Substitutions in a nanobody modeled against a Rhodobacterales DUF1365 domain-containing protein

Target sequence: MTTTDLWQGGVIDARIWHGRRGDLPRDFRYRATYLALPVRAIDAGDLPLAVDRAGIWSIRRRDYGYRDGRPLSDFIADLLNPAGLSQASDVTLVTLPRSSGYGFNPVSFWLCRDPGRDLRAVLAEVSNTFGERHLYLCHHDDLRPIAPGDRLAGEKLFHVSPFLPRSGGYRFRFDTGPGRFGAWVDWTAADGSRSLGTSMVGPARDLDGSSIRGAALRHPFQSQKVMGLIHLQAARLFARGARYRSKPVQLSRRSSTASGRAANEQGDVRG

Starting nanobody sequence: QVQLVESGGGLVQPGRSLRLSCAASGYTDDIFAMAWYRQAPGKQRELVASIFNNGRIYYADSVKGRFTISRDNGKNTVYLQMNSLKPEDTAVYYCNVGLRNYWGQGTQVTVSS

Backbone model:
């Protein structure tokens, strides 16, 4: 029996949890099937699901990175090389595939491993329901291997919207061991008054044609379901906030928290 | 459509300083990093220093403490201040922006007595 290596491809039966602390505490959870897809295999079209073409489940390169259809390996190399991480070129993308042509990727993780099989960096690509995107490059200052217990601050690389909060801090933790995937993303406001947590954890199975076809036939509308769940939770939080609103201090960020795990006007960015 | 113009190379004695500059024109706000690489004869091109649009800076170990990368307020020009130059720093220095297709022509730095 072989244990799944995410860099050879994987199907992750993820449990997603979102939690909120502060004035209006709340959590919720759901399940989704995420895929770990070697970036070289995406670019070569060498996968048991459609790449840049129609399918019940599919991957479109225009959904990631530069978002213009260029090879995904080019995008990640352009980030890794100037960070002194050119050795971490064995990259797998953990993402939610398009379902029946519809794509919504609240978060995707680019897992960057060196030839010695050490995880050196993770890029978190976080999107909200308004199309705004944040990129966080996570690594140790000295670029040493990332261990499952390590908490990383992450370097926010892009500001794709001026309306998202710049304040507060993100902490990231990753566990990419054999047969499993775990990602934990925590945000805390600069004054400590609010925090958000997201986790995505689950066992991983080998990526093959029968497992993909089975999952796609059982869940032909998974991305639509995930989008609906996130909007429902955002509506619930808005309704609670509207009932509890006092006259707030206007120094708070309007778009705060929500980019997916990045800050949260993103609605429920946790996915 | 991004044009990169490098300048500031030359011949200097060991222990002296040079300042390289790279001016980008046609630049859009989607460039996430500007970097200096170098290539000595018979060797592979290597990262020297980079500065990301969020201000994060990286240096190769061989130049830490001697070289400083900076960017002007307009984000159009990146500089590499090279102090305490050694003969081992002799190379062609290339500017790169975060798009793999956009390299400058290179500027020669020669450190010899």
């Amino acid at each position: 029996m072989t244990t799944t290596d995410l860099w050879q491809g994987g199907v992750i039966d993820a449990r997603i949890w979102h939690g909120r602390r502060g004035d209006l505490p709340r959590d919720f959870r759901y399940r989704a099937t995420y895929l770990a897809l070697p970036v070289r295999a995406i670019d070569a079209g060498d996968l048991p699901l459609a790449v840049d073409r129609a399918g019940i489940w599919s991957i479109r390169r225009r959904d990631y990175g530069y978002r213009d259809g260029r090879p995904l390996s080019d995008f990640i190399a352009d980030l890794l090389n100037p960070a002194g991480l050119s050795q971490a070129s064995d990259v797998t993308l953990v993402t939610l595939p398009r379902s029946s042509g519809y794509g919504f990727n609240p978060v995707s993780f680019w897992l960057c491993r060196d030839p010695g099989r050490d995880l050196r960096a993770v890029l978190a690509e976080v999107s909200n329901t308004f199309g705004e995107r944040h990129l966080y490059l996570c690594h140790h200052d000295d670029l040493r291997p990332i261990a499952p217990g390590d908490r990383l601050a992450g370097e926010k690389l892009f500001h794709v919207s001026p309306f998202l909060p710049r304040s507060g801090g993100y902490r990231f933790r990753f566990d990419t061991g054999p047969g499993r995937f775990g990602a934990w993303v925590d945000w805390t406001a600069a004054d400590g008054s609010r925090s958000l947590g997201t986790s995505m954890v689950g066992p991983a199975r080998d990526l093959d044609g029968s497992s993909i076809r089975g999952a796609a036939l059982r869940h032909p509308f998974q991305s639509q379901k995930v989008m609906g769940l996130i909007h429902l939770q955002a509506a619930r939080l808005f309704a609670r906030g509207a009932r509890y609103r006092s006259k707030p201090v206007q120094l708070s960020r309007r778009s705060s928290t929500a980019s997916g795990r990045a800050a949260n006007e993103q609605g429920d960015v946790r996915g | 459509q991004v044009q990169l113009v490098e300048s500031g190379g030359g011949l200097v004695q060991p222990g002296r300083s040079l300042r390289l500059s790279c001016a980008a024109s046609g630049y859009t706000d989607d460039i996430f990093a500007m970097a200096w690489y170098r290539q000595a004869p018979g060797k592979q091109r290597e990262l020297v220093a980079s500065i990301f649009n969020n201000g994060r800076i990286y240096y190769a170990d061989s130049v830490k403490g001697r070289f400083t990368i900076s960017r002007d307020n307009g984000k159009n020009t990146v500089y590499l201040q090279m102090n305490s130059l050694k003969p081992e720093d002799t190379a062609v220095y290339y500017c790169n922006v975060g798009l793999r297709n956009y390299w400058g022509q290179g500027t020669q730095v020669t450190v010899s007595s």

The starting nanobody, numbered sequentially, covered target residues Leu79, Pro82 and Ala83 and reached His139 and the loop bearing Lys156 to Phe158. Its Ala33, Leu47, Ser50 and Phe52 gathered around Pro82. All structures were computed, so every effect on binding described here is a prediction rather than a measurement. Substitutions always refer to the nanobody, and each design was compared with the best so far, called the working design.

The first design combined S50R and Y58R in CDR2. Ser50 had hydrogen-bonded to the backbone of target Pro82, while Tyr58 lay against target Ala83 and hydrogen-bonded to His139. Predicted affinity was much lower, and no reliable binding pose emerged. Long, charged arginines may have fitted poorly on this largely uncharged patch.

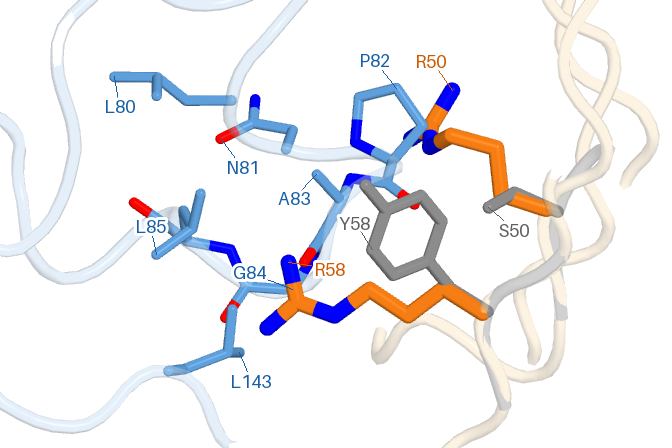
S50R and Y58R overlaid on the earlier pose near target Pro82 and Ala83, with old side chains gray, new ones orange and target residues blue. Only one of the repeated predictions is pictured each time, with dashes for its possible hydrogen bonds; a bond that most other predictions lack is treated as absent in the text.

The next design carried F32K, N54D and G98H. Phe32 in CDR1 had packed against target Leu79 and Phe158, Asn54 in CDR2 had hydrogen-bonded to the Lys156 backbone, and Gly98 in CDR3 had grazed Tyr66 and Asp78. The set was predicted to impair binding severely, leaving the pose uncertain. Placing a charged lysine against hydrophobic residues was one plausible cause.

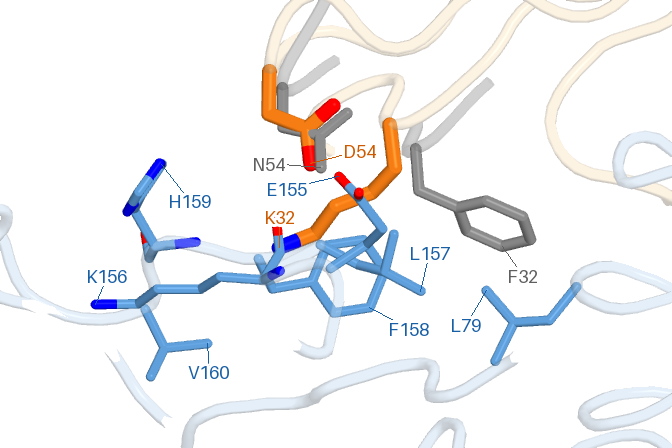
F32K and N54D overlaid on the earlier pose near target Leu79, Lys156 and Phe158.

S50P and F52L altered two neighbors of target Pro82, with Phe52 also touching Ala83 and Leu157. This design was far inferior by the score and could not be placed with confidence. Proline lacks serine's hydrogen-bonding hydroxyl and leucine lacks a flat ring, so either loss could have mattered.

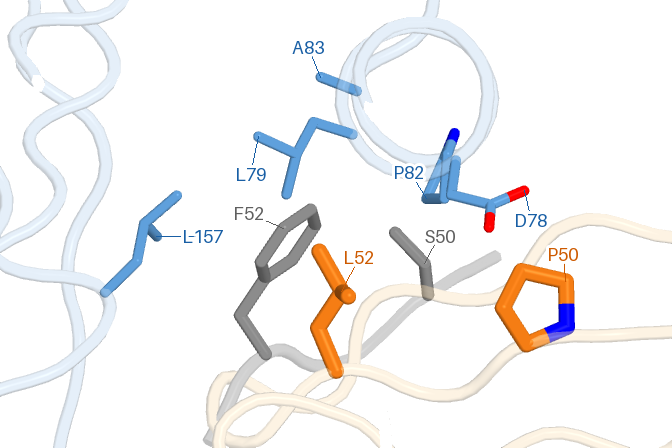
S50P and F52L beside target Pro82, Ala83 and Leu157.

S50R and F52W changed the same pair, alongside D30S at a CDR1 position without lasting target contact. Predicted affinity fell sharply, and no dependable pose was found. The two larger side chains may have crowded target Pro82.

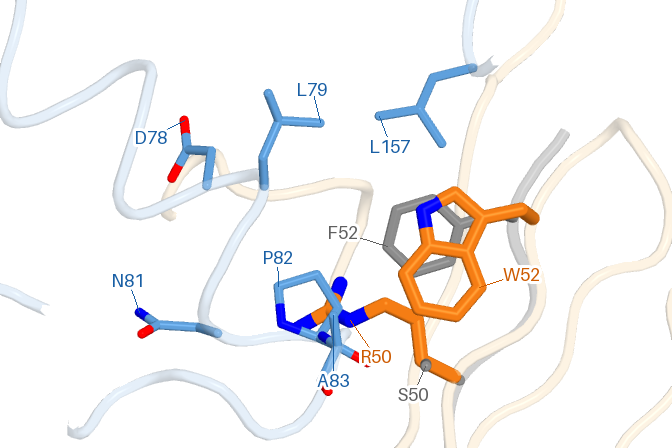
S50R and F52W overlaid on the earlier pose around target Leu79, Pro82 and Ala83.

G98R, L99P and R100H rewrote part of CDR3. Gly98 and Leu99 had only brushed the area around target Tyr66 and Asp78, whereas Arg100 had formed a salt bridge with Asp74. The combination was predicted to improve binding and became the working design. In a shifted pose, Arg98 formed a salt bridge with target Asp78 and packed against Pro82, Pro99 rested on Tyr66, and His100 made only glancing contact. The new charge pair and a stiffer loop probably outweighed the lost Asp74 bridge, although their contributions were not separated.

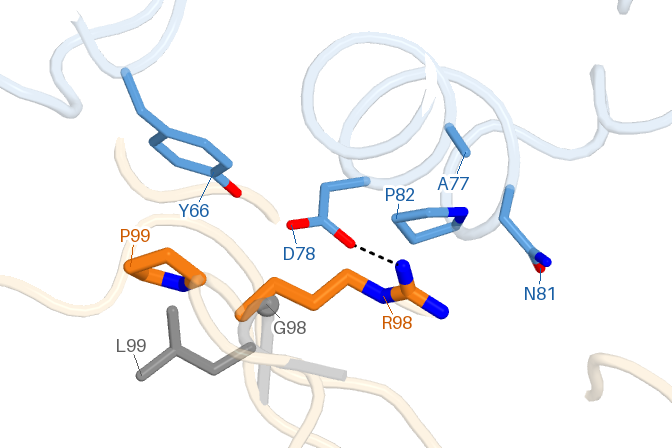
G98R and L99P near target Tyr66, Asp78 and Pro82, with the earlier binder overlaid on the new pose.

F32L, A33P and G55S followed. Phe32 now lay against target Tyr66, Asp78 and Leu79, Ala33 touched Pro82, and Gly55 had no stable partner. The design was greatly inferior by the score, with no trustworthy pose. Since leucine kept position 32 hydrophobic, its shape or backbone strain from the other substitutions may have been responsible.

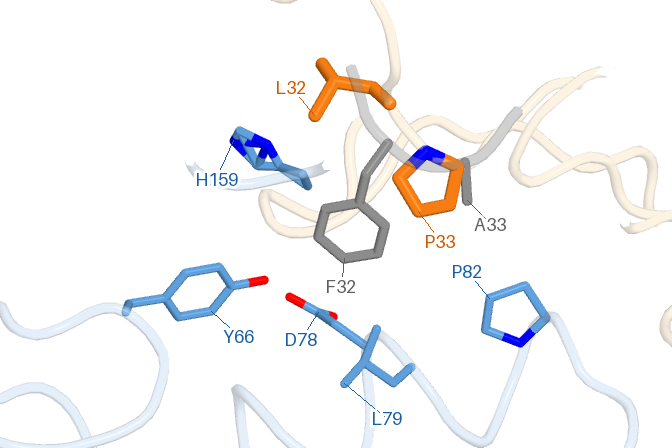
F32L and A33P overlaid on the earlier pose near target Tyr66, Leu79 and Pro82.

Another design joined F32T, R56D and Y58I. Phe32 and Tyr58 had supplied aromatic packing, and Arg56 had formed salt bridges with target Asp141 and Glu155. These substitutions were predicted to impair binding strongly, and the pose was unresolved. Aspartate would likely repel those acidic residues, and isoleucine could not hydrogen-bond to target His139.

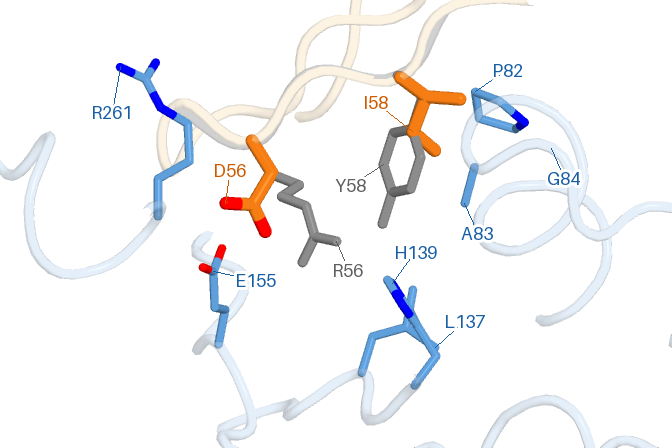
R56D and Y58I overlaid on the earlier pose near target Ala83, His139 and Glu155.

F32I and H100N replaced the ring on target Tyr66, Asp78 and Leu79 and a histidine at the edge of the interface. Predicted affinity was higher, and both substitutions entered the working design. Ile32 packed against target Tyr66 and Phe158, while Asn100 remained peripheral. Phe52 gained contact with target Leu79, although Asn54 lost Lys156 and Arg56 lost its Glu155 bridge. The compact isoleucine may have allowed closer hydrophobic packing, but neither substitution was tested alone.

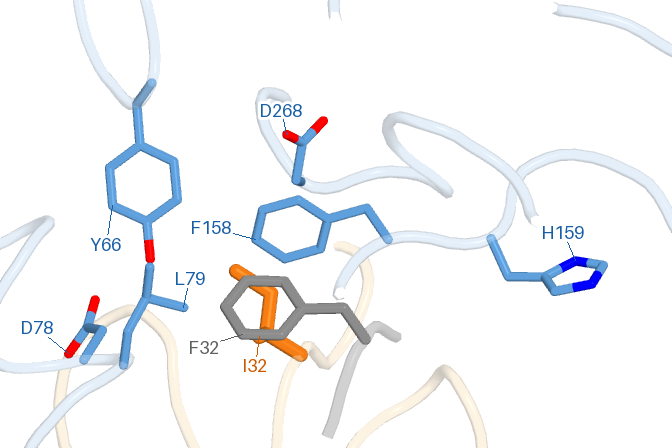
F32I among target Tyr66, Leu79 and Phe158.

D30N and Y58H changed a residue with no steady partner and the tyrosine bonded to target His139. By the score, the result was far inferior. Asn30 still made no lasting contact, while His58 touched target Ala83 and Gly84 but not His139, and Phe52 lost Leu79. Histidine was probably too short to replace tyrosine's hydroxyl.

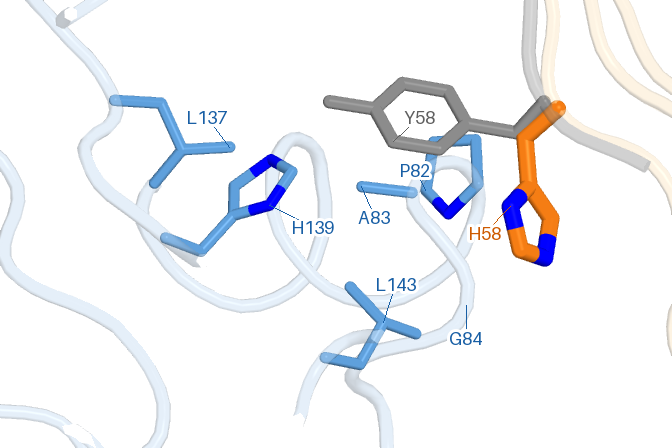
Y58H near target Ala83, Gly84 and His139.

D30W, N53A and N54W came next. Asp30 had been unengaged, Asn53 had skimmed target Phe158 and His159, and Asn54 had rested on Leu157. Predicted affinity was essentially unchanged, so the working design was retained. The pose shifted, with Trp30 reaching target Phe158, Thr257, Ala258 and Arg270, and Trp54 packing against Leu79 and Leu157 and hydrogen-bonding to Glu155. Ala53 made no stable contact. Why the added contacts brought no gain was unclear.

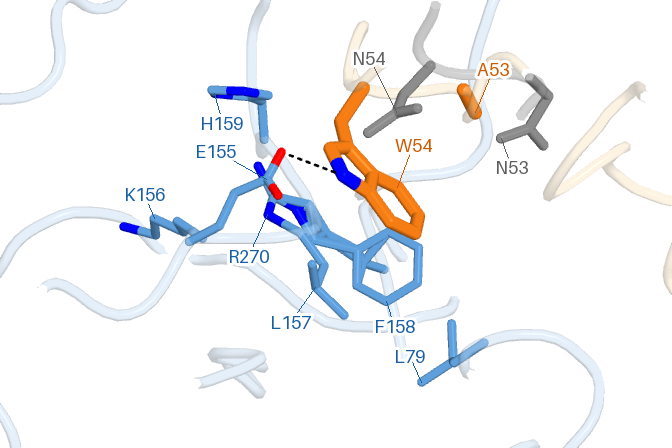
N53A and N54W near target Leu79, Glu155, Leu157 and Phe158.

I32R and N100I replaced the isoleucine on target Tyr66 and Phe158 and the asparagine near Arg70 and Asp78. The pair was predicted to impair binding greatly and gave no credible pose. As with lysine earlier, a charge at position 32 may have suited the hydrophobic surface poorly.

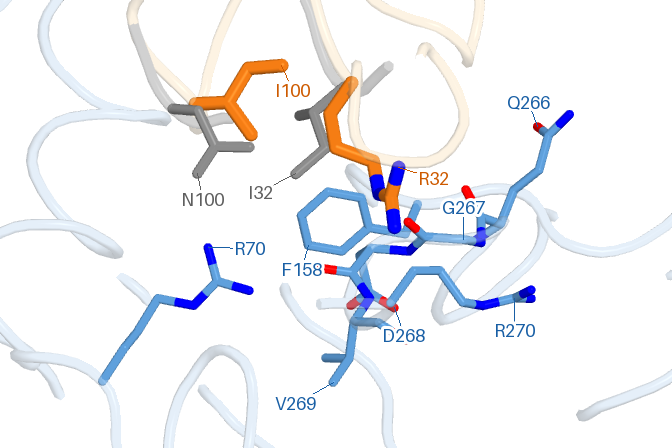
I32R and N100I overlaid on the earlier pose near target Arg70 and Phe158.

N54S and P99Y altered the residues on target Leu157 and Tyr66, respectively. Predicted affinity dropped steeply. The nanobody adopted a different pose, in which Ser54 hydrogen-bonded to target Asp46 and Tyr99 packed against Pro48 and Leu207. Losing proline's constraint on CDR3 may have disfavored the previous arrangement.

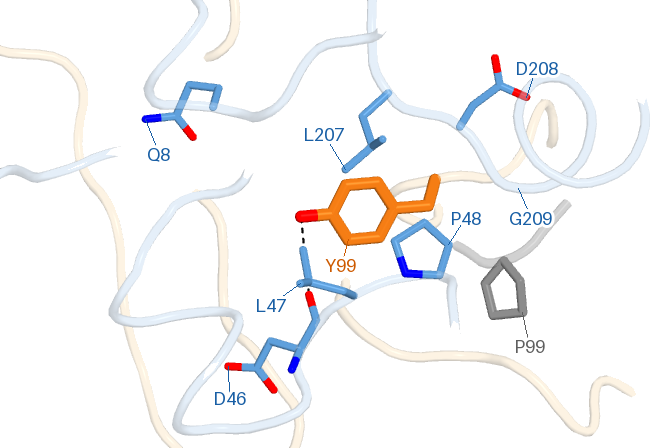
P99Y near target Asp46, Pro48 and Leu207, with the earlier binder overlaid on the new pose.

A33M enlarged the alanine against target Pro82, while N100R returned arginine to a position only loosely in contact. The design was far inferior by the score and lacked a convincing pose. Methionine may have been too bulky, or arginine unfavorable near target Arg70.

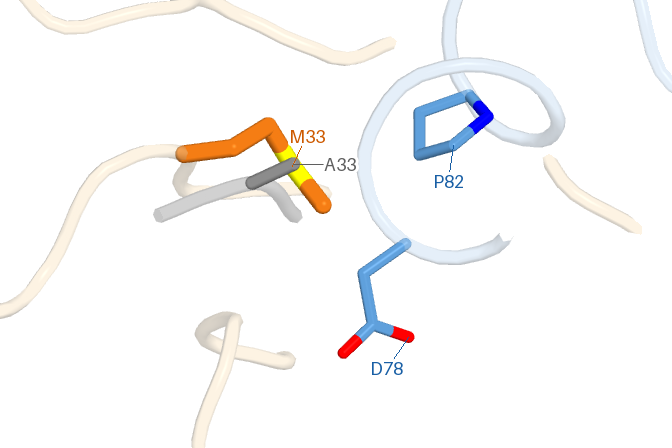
A33M beside target Asp78 and Pro82.

F52M and R98G replaced the ring on target Leu79, Pro82 and Ala83 and the arginine bridging to Asp78. Predicted affinity was far lower, with no well-defined pose. Losing the ring's packing, the salt bridge or both was the likely cause.

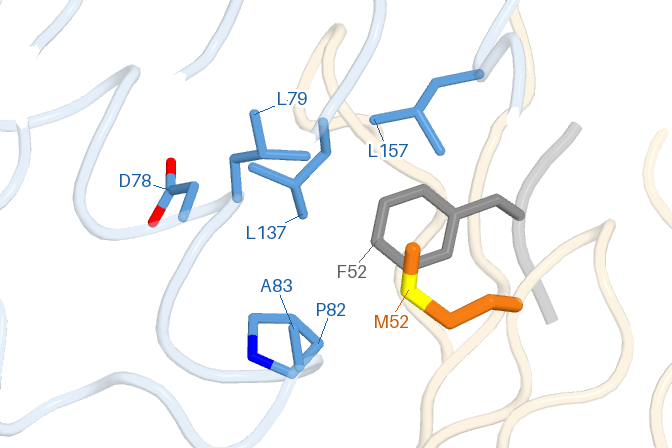
F52M near target Leu79, Pro82 and Ala83.

The best design overall carried F32I, G98R, L99P and R100N relative to the start. It was far superior to the starting nanobody by the score, and its interface was modeled with confidence.

Final nanobody sequence: QVQLVESGGGLVQPGRSLRLSCAASGYTDDIIAMAWYRQAPGKQRELVASIFNNGRIYYADSVKGRFTISRDNGKNTVYLQMNSLKPEDTAVYYCNVRPNNYWGQGTQVTVSS

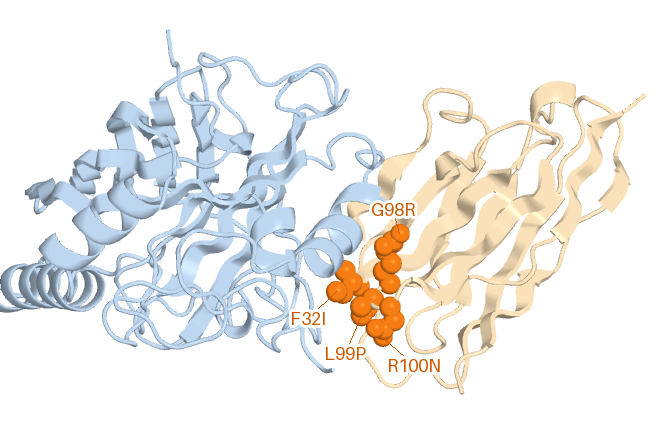
The final complex, with the target pale blue, the nanobody pale orange and side chains that differ from the start as orange spheres.

Overall, the predictions favored a close fit around target Pro82, supplied by small Ala33, hydrogen-bonding Ser50, hydrophobic Leu47 and aromatic Phe52. They also favored Tyr58 reaching target His139, Arg98 pairing with Asp78, Pro99 on Tyr66, and hydrophobic Ile32 against Tyr66 and Phe158. Nanobody positions 30, 53 and 54 accepted one set of substitutions without predicted gain, and position 100 ended as a peripheral polar residue. Because substitutions were always tested in groups, individual preferences remained inferences. On that basis, the predictions argued against charge at position 32, bulk or proline at 33 and 50, replacing the rings at 52 and 58, and giving up Arg98 or Pro99.